Student: A lone tyrosine sits on a helix at this site, among leucines and charged residues. What protein is it part of?

Tutor: MmeI, a type IIL restriction-modification enzyme from Lactobacillaceae, possibly just one domain of it. All structures and binding effects here are computed, not measured.

Student: Our target is: FVNNHDVKSSLLVPRVTSQNRLYIPMGIVDEQTIISDNAMFVYNAPLWLLGLLESRMHMDWMRAVSGRLKNDYRYSAGLSYNTFPVPPLSKRRKNEIETIVFDILDIREEEPGNIAELYGSPLAEKNPKPMNAHLLAAHRELDEVIDRAYKPDGFKDDSQRLSWLLKMYEEKVQSLGE

The starting minibinder, of 77 residues, is: NEFKIYLEEFRSFNVEQLVDLAVFVHKEFRKALEKGEEPSSRAELLFQIVVSLFKELNEEEQEEFSKKLLKRIDELQ

The predicted pose of the binder on its target:
Amino acid sequence: FVNNHDVKSSLLVPRVTSQNRLYIPMGIVDEQTIISDNAMFVYNAPLWLLGLLESRMHMDWMRAVSGRLKNDYRYSAGLSYNTFPVPPLSKRRKNEIETIVFDILDIREEEPGNIAELYGSPLAEKNPKPMNAHLLAAHRELDEVIDRAYKPDGFKDDSQRLSWLLKMYEEKVQSLGE
Amino acid sequence: NEFKIYLEEFRSFNVEQLVDLAVFVHKEFRKALEKGEEPSSRAELLFQIVVSLFKELNEEEQEEFSKKLLKRIDELQ
Repeated sequence: FVNNHDVKSSLLVPRVTSQNRLYIPMGIVDEQTIISDNAMFVYNAPLWLLGLLESRMHMDWMRAVSGRLKNDYRYSAGLSYNTFPVPPLSKRRKNEIETIVFDILDIREEEPGNIAELYGSPLAEKNPKPMNAHLLAAHRELDEVIDRAYKPDGFKDDSQRLSWLLKMYEEKVQSLGE
Repeated sequence: NEFKIYLEEFRSFNVEQLVDLAVFVHKEFRKALEKGEEPSSRAELLFQIVVSLFKELNEEEQEEFSKKLLKRIDELQ
């Protein structure tokens, strides 16, 4: 019965997250939720956009163009969100991404621990705490789909992802100036 | 214009020098974010210069740039 124009959901992106995490734990809120000023809010966002923002592609872009203060990444609309190069996505690809996003959200709800415990601190130099194994596996599956949306062969590491994003950004900026 | 003039001045940069410029731009983005401000027009212009010159590098140089940039950014703390 209900379709997309009847449902008003938004993405919640924390403005601050630890550099020791592999991913930014983002959420979905309904229109009736009061939003803290400690988060960026993306109105009426589709779930496949959540998938893009939860990917290693986005993390590598944010690492390069966003600031951070000591141990925390600082996420901003101007530097992180608005500049992020997005590939063309077919309807089939969008559905594939959304299926995995639902899996991620289900795992976050069903697995023991709060969000901080589920995402852990796997990149910490001292006393790293692993990301929940089921959650990590779902995020890796998401990354395989997202990476291939940018480049059919995917990427071998973070530096290759950043190189691709820098090229896409340059092409976008050049086309707008023409 | 200003973009084209600076682009020509920086065109002689090798990969290491281009990484240095990118790190400078990144630091300027950090300063703006710490103050709750938008980056300056000069910092945004220099970022555009960095990505334009990055595009002119060959594939091996592009990979070296991105690897070194991520390493340098991680070391800034």

Each mutant alters the template, meaning the best binder so far. Does leucine 70 to valine strengthen its hold?

Tutor: No, predicted binding gets much weaker. On binder helix 4, Leu70 packs against the target's Arg63, Asp158, Ser159 and Leu162. The mutant has no reliable docked position, perhaps because valine is too short to span them.

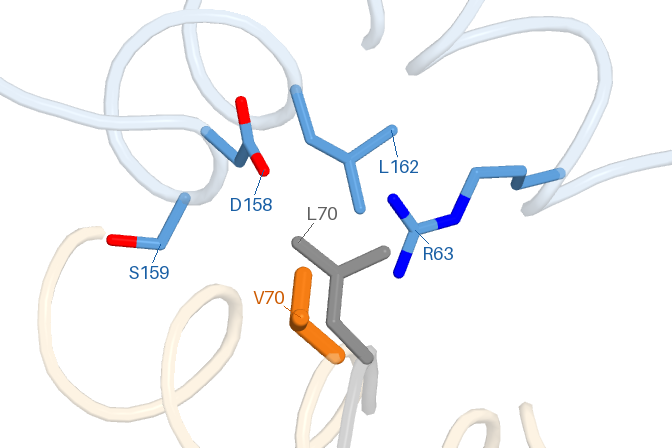
Leucine 70 to valine, with the old side chain gray, the new one orange, and target Arg63, Asp158, Ser159 and Leu162 blue. The close-ups each come from a single predicted structure, whose polar contacts are dashed; some don't hold up in repeat predictions, and the text doesn't count them.

Student: What do valine 51 to tyrosine and aspartate 74 to asparagine do to the complex?

Tutor: They weaken it greatly in the model, leaving the pose uncertain. Val51, on helix 3, lies against the target's Tyr169 and Glu170, while Asp74 forms a salt bridge with target Arg63. Crowding or the lost charge could be responsible.

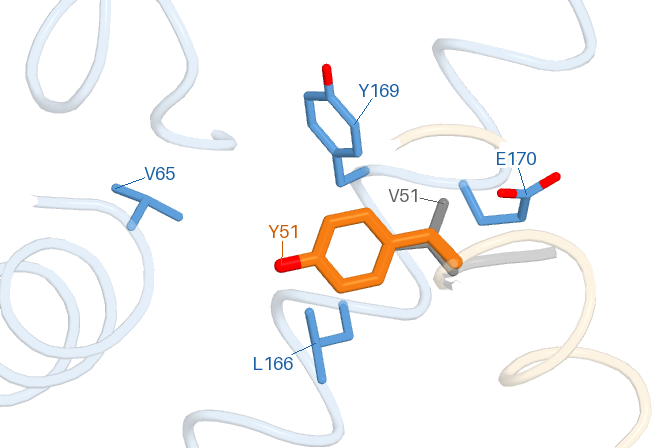
Valine 51 to tyrosine, beside target Val65, Leu166, Tyr169 and Glu170.

Student: Is leucine 33 to alanine with leucine 70 to alanine an upgrade or a downgrade?

Tutor: A steep predicted downgrade, with no dependable pose. Leu33, on helix 2, covers the target's loop residues Ser66 and Leu79. Since shortening Leu70 is already costly, this says little about position 33.

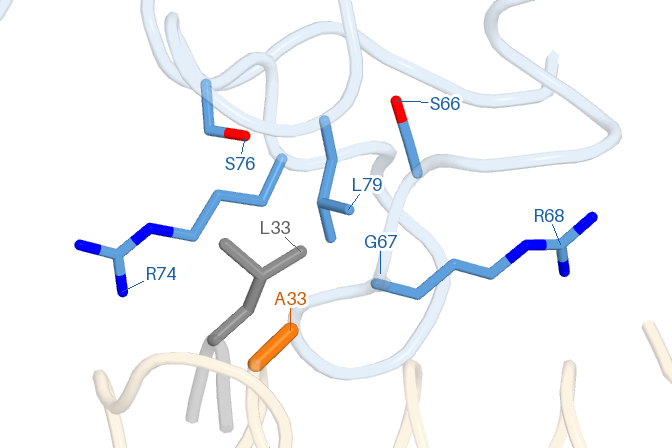
Leucine 33 to alanine, near target Ser66, Arg68, Arg74 and Leu79.

Student: Do phenylalanine 29 to leucine and glutamate 63 to glutamine tighten the grip?

Tutor: No, it is predicted to loosen sharply, and the docking becomes unclear. Phe29 rests on the target's Val65 and Leu79, and Glu63 pairs with target Lys156. Losing either the ring or the charge might explain it.

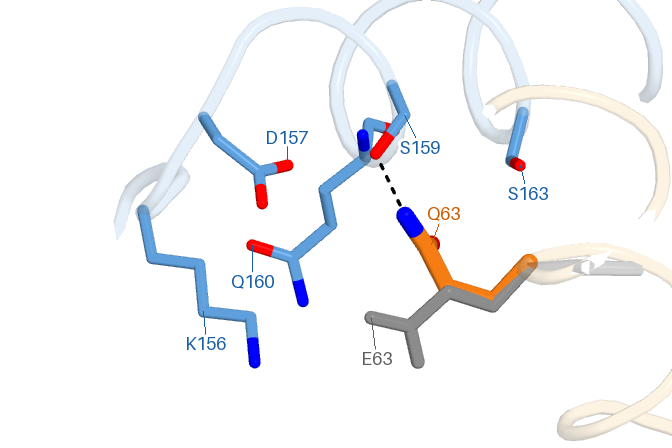
Glutamate 63 to glutamine, near target Lys156, Asp157 and Ser159.

Student: What does phenylalanine 54 to alanine do?

Tutor: It severely weakens modeled binding. From helix 3, Phe54 lies across the target's Ser163, Leu166 and Lys167. A methyl group presumably cannot cover that surface, and no convincing complex emerges.

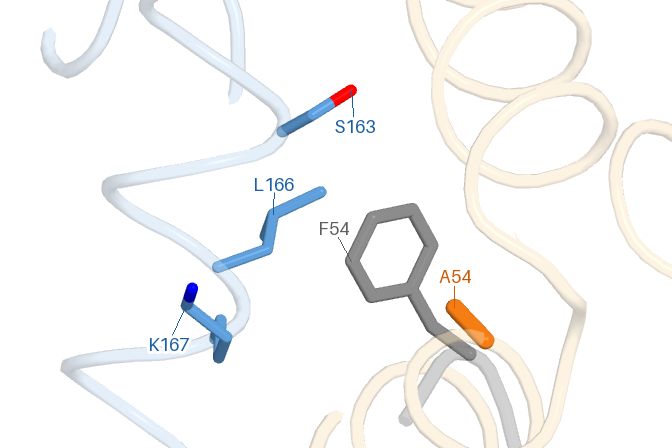
Phenylalanine 54 to alanine, facing target Ser163, Leu166 and Lys167.

Student: Is lysine 55 to tryptophan an upgrade or a downgrade?

Tutor: Neither; it is a predicted sideways move, so the template stays. Lys55 touches target Lys167 and forms salt bridges with Glu170 and Glu171. Tryptophan packs against those same residues, and binder Ser52 gains a hydrogen bond to target Glu170. The salt bridges seem replaceable.

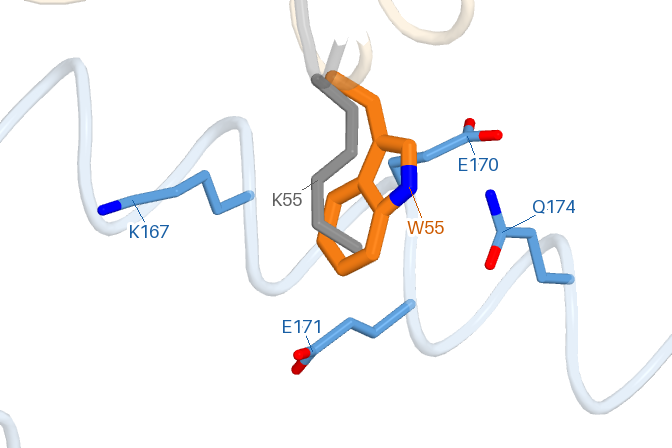
Lysine 55 to tryptophan, beside target Lys167, Glu170 and Glu171.

Student: Do phenylalanine 47 to tyrosine and serine 66 to glutamate strengthen binding?

Tutor: No, computed binding falls steeply, with no settled pose. Phe47, on helix 3, packs against the target's Val65 and Tyr169. The binder's Ser66, on helix 4, nestles against target Ser159 and Leu162 and hydrogen-bonds to Ser163. Either enlarged side chain might fit poorly.

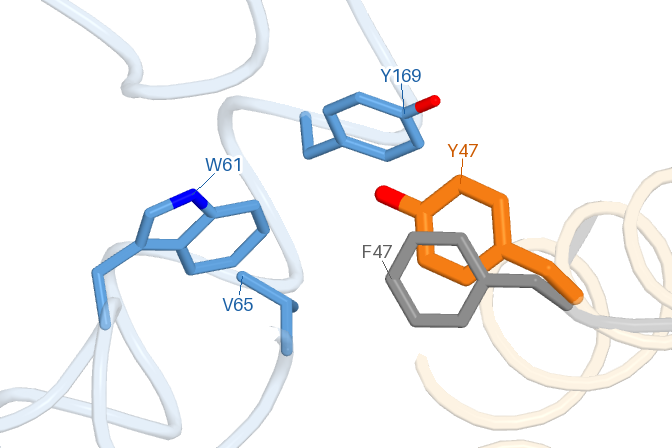
Phenylalanine 47 to tyrosine, overlaid on the template's pose, near target Trp61, Val65 and Tyr169.

Student: What about phenylalanine 47 to isoleucine with serine 66 to leucine?

Tutor: They weaken the predicted complex drastically, and its arrangement is again uncertain. Isoleucine lacks the flat ring, while leucine adds bulk and removes the hydroxyl that bonds to target Ser163. Their effects cannot be separated.

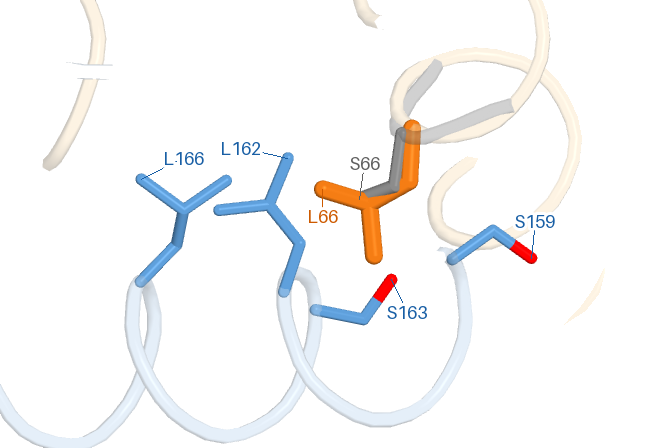
Serine 66 to leucine, overlaid on the template's pose, near target Ser159, Leu162 and Ser163.

Student: Is isoleucine 73 to valine an upgrade or a downgrade?

Tutor: A predicted upgrade, and it becomes the template. Ile73, on helix 4, packs against target Ala64, whereas valine only grazes the target's Arg63 and Arg68. These contacts don't explain the gain.

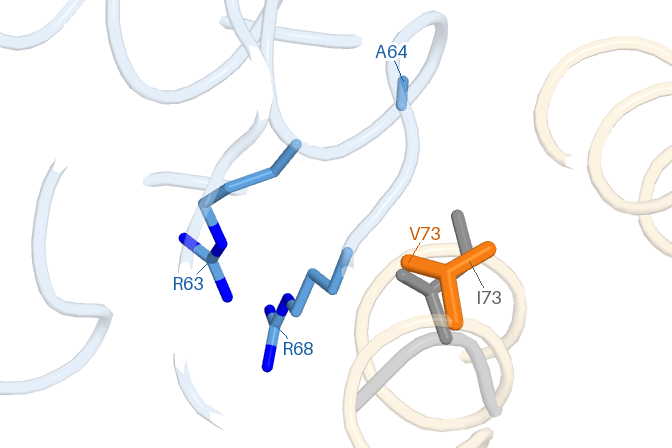
Isoleucine 73 to valine, near target Arg63, Ala64 and Arg68.

Student: Do lysine 67 to histidine and leucine 70 to tyrosine strengthen the hold?

Tutor: No, modeled binding is far weaker. Histidine, like lysine, just brushes target Ser159. Tyrosine keeps leucine's partners and adds a hydrogen bond to the backbone of target Asp60, so extra contact is no guarantee. Position 70 may need leucine's shape, though histidine could contribute.

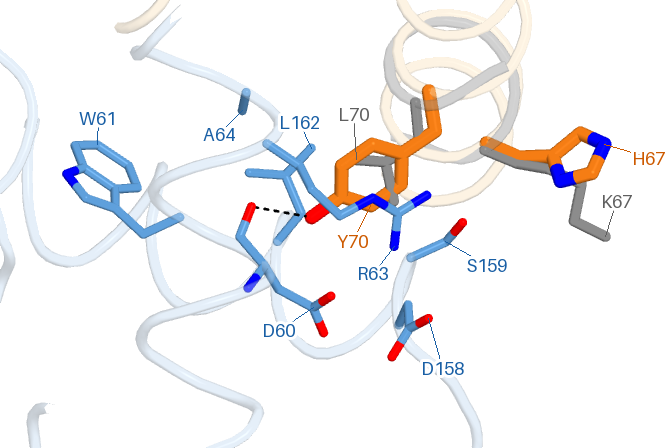
Leucine 70 to tyrosine and lysine 67 to histidine, with target Asp60, Arg63, Asp158, Ser159 and Leu162.

Student: What do phenylalanine 47 to methionine and glutamine 48 to phenylalanine do?

Tutor: They weaken predicted binding considerably. Phe48 keeps glutamine's contact with target Val173 and adds Tyr169. Met47 still meets Tyr169, but both it and binder Phe29 lose target Val65. Uncovering that hydrophobic residue may be the cost.

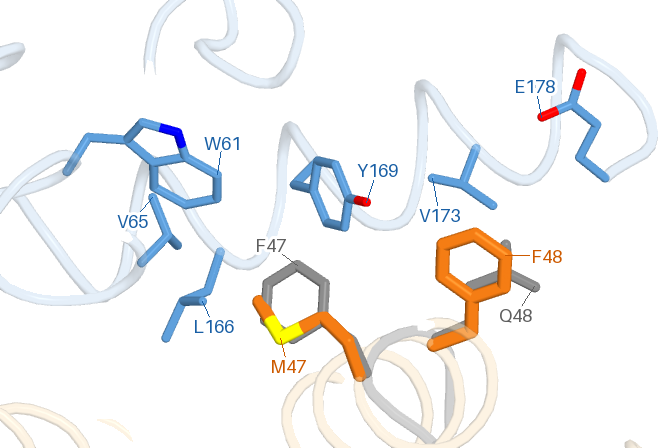
Phenylalanine 47 to methionine and glutamine 48 to phenylalanine, with target Val65, Tyr169 and Val173.

Student: Is lysine 55 to leucine with serine 66 to aspartate an upgrade or a downgrade?

Tutor: A large downgrade in the model, without a trustworthy pose. Leucine forfeits the salt bridges, but position 55 tolerates that with tryptophan. I therefore suspect aspartate, which puts a charge against target Leu162.

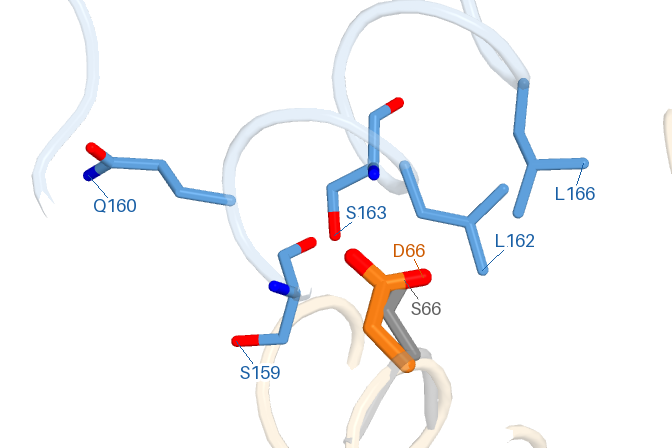
Serine 66 to aspartate, overlaid on the template's pose, near target Ser159, Leu162 and Ser163.

Student: Does glutamine 48 to proline strengthen binding?

Tutor: No, predicted binding gets weaker. The contact with target Val173 disappears, although binder Val51 gains one with target Leu166. Proline lacks a backbone amide hydrogen and may distort helix 3.

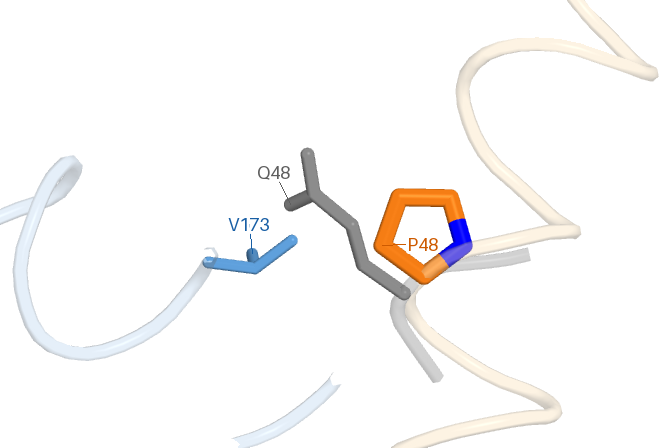
Glutamine 48 to proline, near target Val173.

Student: What do histidine 26 to asparagine and leucine 33 to asparagine do?

Tutor: They strengthen the modeled complex, and both enter the template. Asn26 keeps histidine's hydrogen bond to the backbone of target Ala64. Position 33 leaves the target's Ser66, Gly67 and Leu79 to pack against its Arg74, hydrogen-bonding through the binder's backbone. Binder Arg30 gains hydrogen bonds to target Asn71 and the Lys70 backbone, and binder Leu76's backbone also bonds to Asn71. This polar network may explain the gain, though neither mutation earns sole credit.

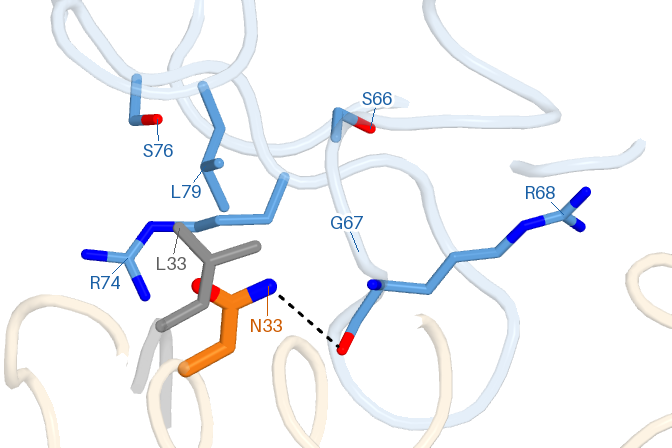
Leucine 33 to asparagine, near target Ser66, Gly67, Arg74 and Leu79.

Student: Is phenylalanine 47 to aspartate with leucine 76 to glutamate an upgrade or a downgrade?

Tutor: A major predicted downgrade. Asp47 hydrogen-bonds to target Tyr169 but gives up the ring's packing there and on Val65. Glu76 has no lasting target contact, and binder Arg30 loses its bonds to the target loop. Both losses plausibly matter.

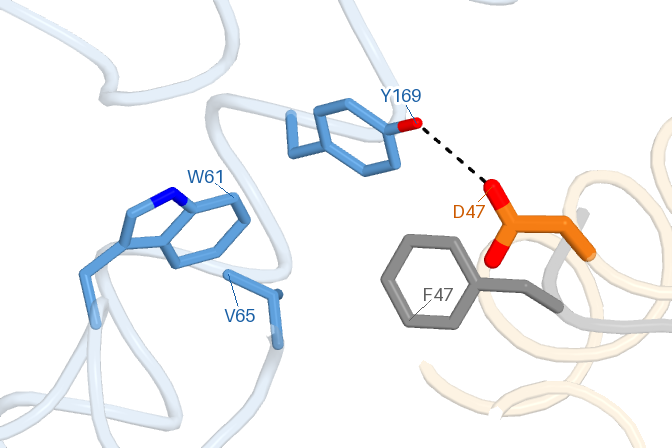
Phenylalanine 47 to aspartate, near target Trp61, Val65 and Tyr169.

Student: Do asparagine 33 to tyrosine and valine 51 to methionine strengthen the hold?

Tutor: No, computed binding drops sharply, and no clear pose remains. Larger side chains now occupy spots beside the target's Arg74 and Tyr169. Position 51 may be cramped, but both its enlargements come with another mutation.

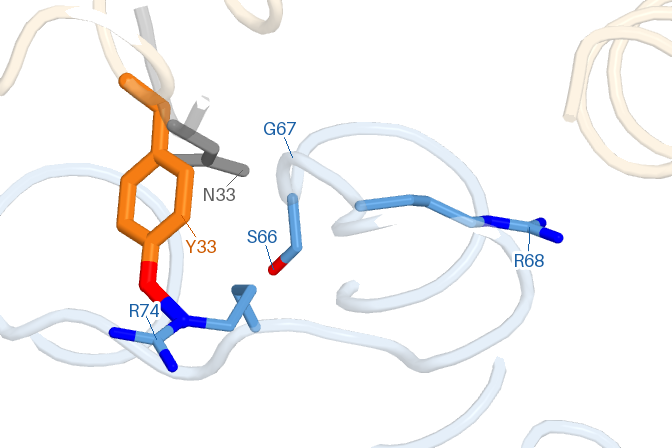
Asparagine 33 to tyrosine, near target Ser66, Arg68 and Arg74.

Student: What does phenylalanine 47 to tyrosine do alone?

Tutor: It greatly weakens predicted binding, with no reliable docking. The patch at the target's Val65 and Tyr169 apparently cannot accommodate even an added hydroxyl. So the earlier pairing cannot convict glutamate at binder position 66.

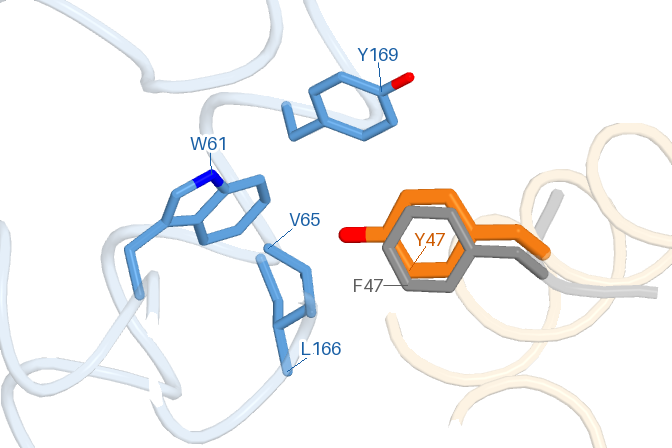
Phenylalanine 47 to tyrosine, with target Trp61, Val65, Leu166 and Tyr169.

Student: Is glutamine 48 to lysine with lysine 55 to valine an upgrade or a downgrade?

Tutor: An upgrade in the model, and both are kept. Lys48, like glutamine, only skims target Tyr169. Val55 packs against the target's Lys167 and Glu170 without the old salt bridges. The contacts offer no clear reason for the improvement.

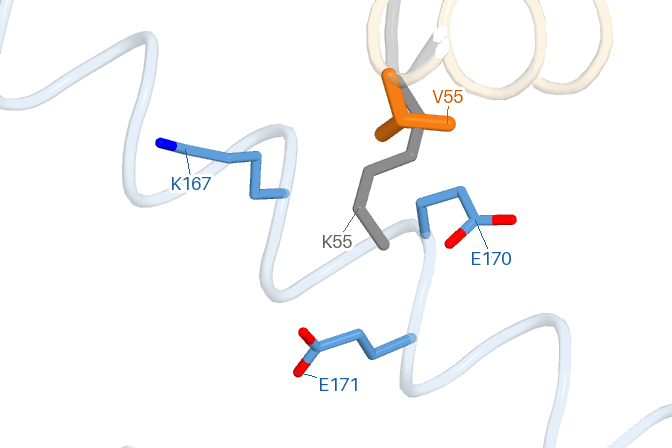
Lysine 55 to valine, beside target Lys167, Glu170 and Glu171.

Student: Which design comes out best?

Tutor: That last mutant, predicted to bind far better than the start, with a confidently modeled interface. It carries Asn26, Asn33, Lys48, Val55 and Val73: NEFKIYLEEFRSFNVEQLVDLAVFVNKEFRKANEKGEEPSSRAELLFKIVVSLFVELNEEEQEEFSKKLLKRVDELQ

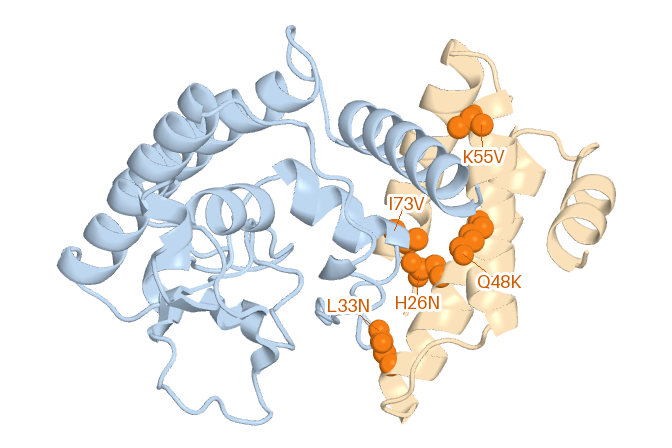
The final complex, with the target pale blue, the binder pale orange, and side chains that differ from the start as orange spheres.

Student: So what does this target want from a binder?

Tutor: The predictions favor a closely fitted hydrophobic center: Phe47 against the target's Trp61, Val65 and Tyr169, Phe54 over its Leu166, and Leu70 beside its Leu162. Single mutations support each of these.

Paired mutations suggest, less firmly, keeping the binder's Phe29, compact Val51 and small Ser66, along with Glu63 and Asp74 opposite the target's Lys156 and Arg63. At the edges, the models favor asparagines at binder positions 26 and 33, Arg30 bonding to the target loop, valine at 73, and Lys48 together with Val55, a position that needs no charge.

They disfavor shrinking binder positions 54 or 70, replacing the plain aromatic ring at 47, and putting proline at 48.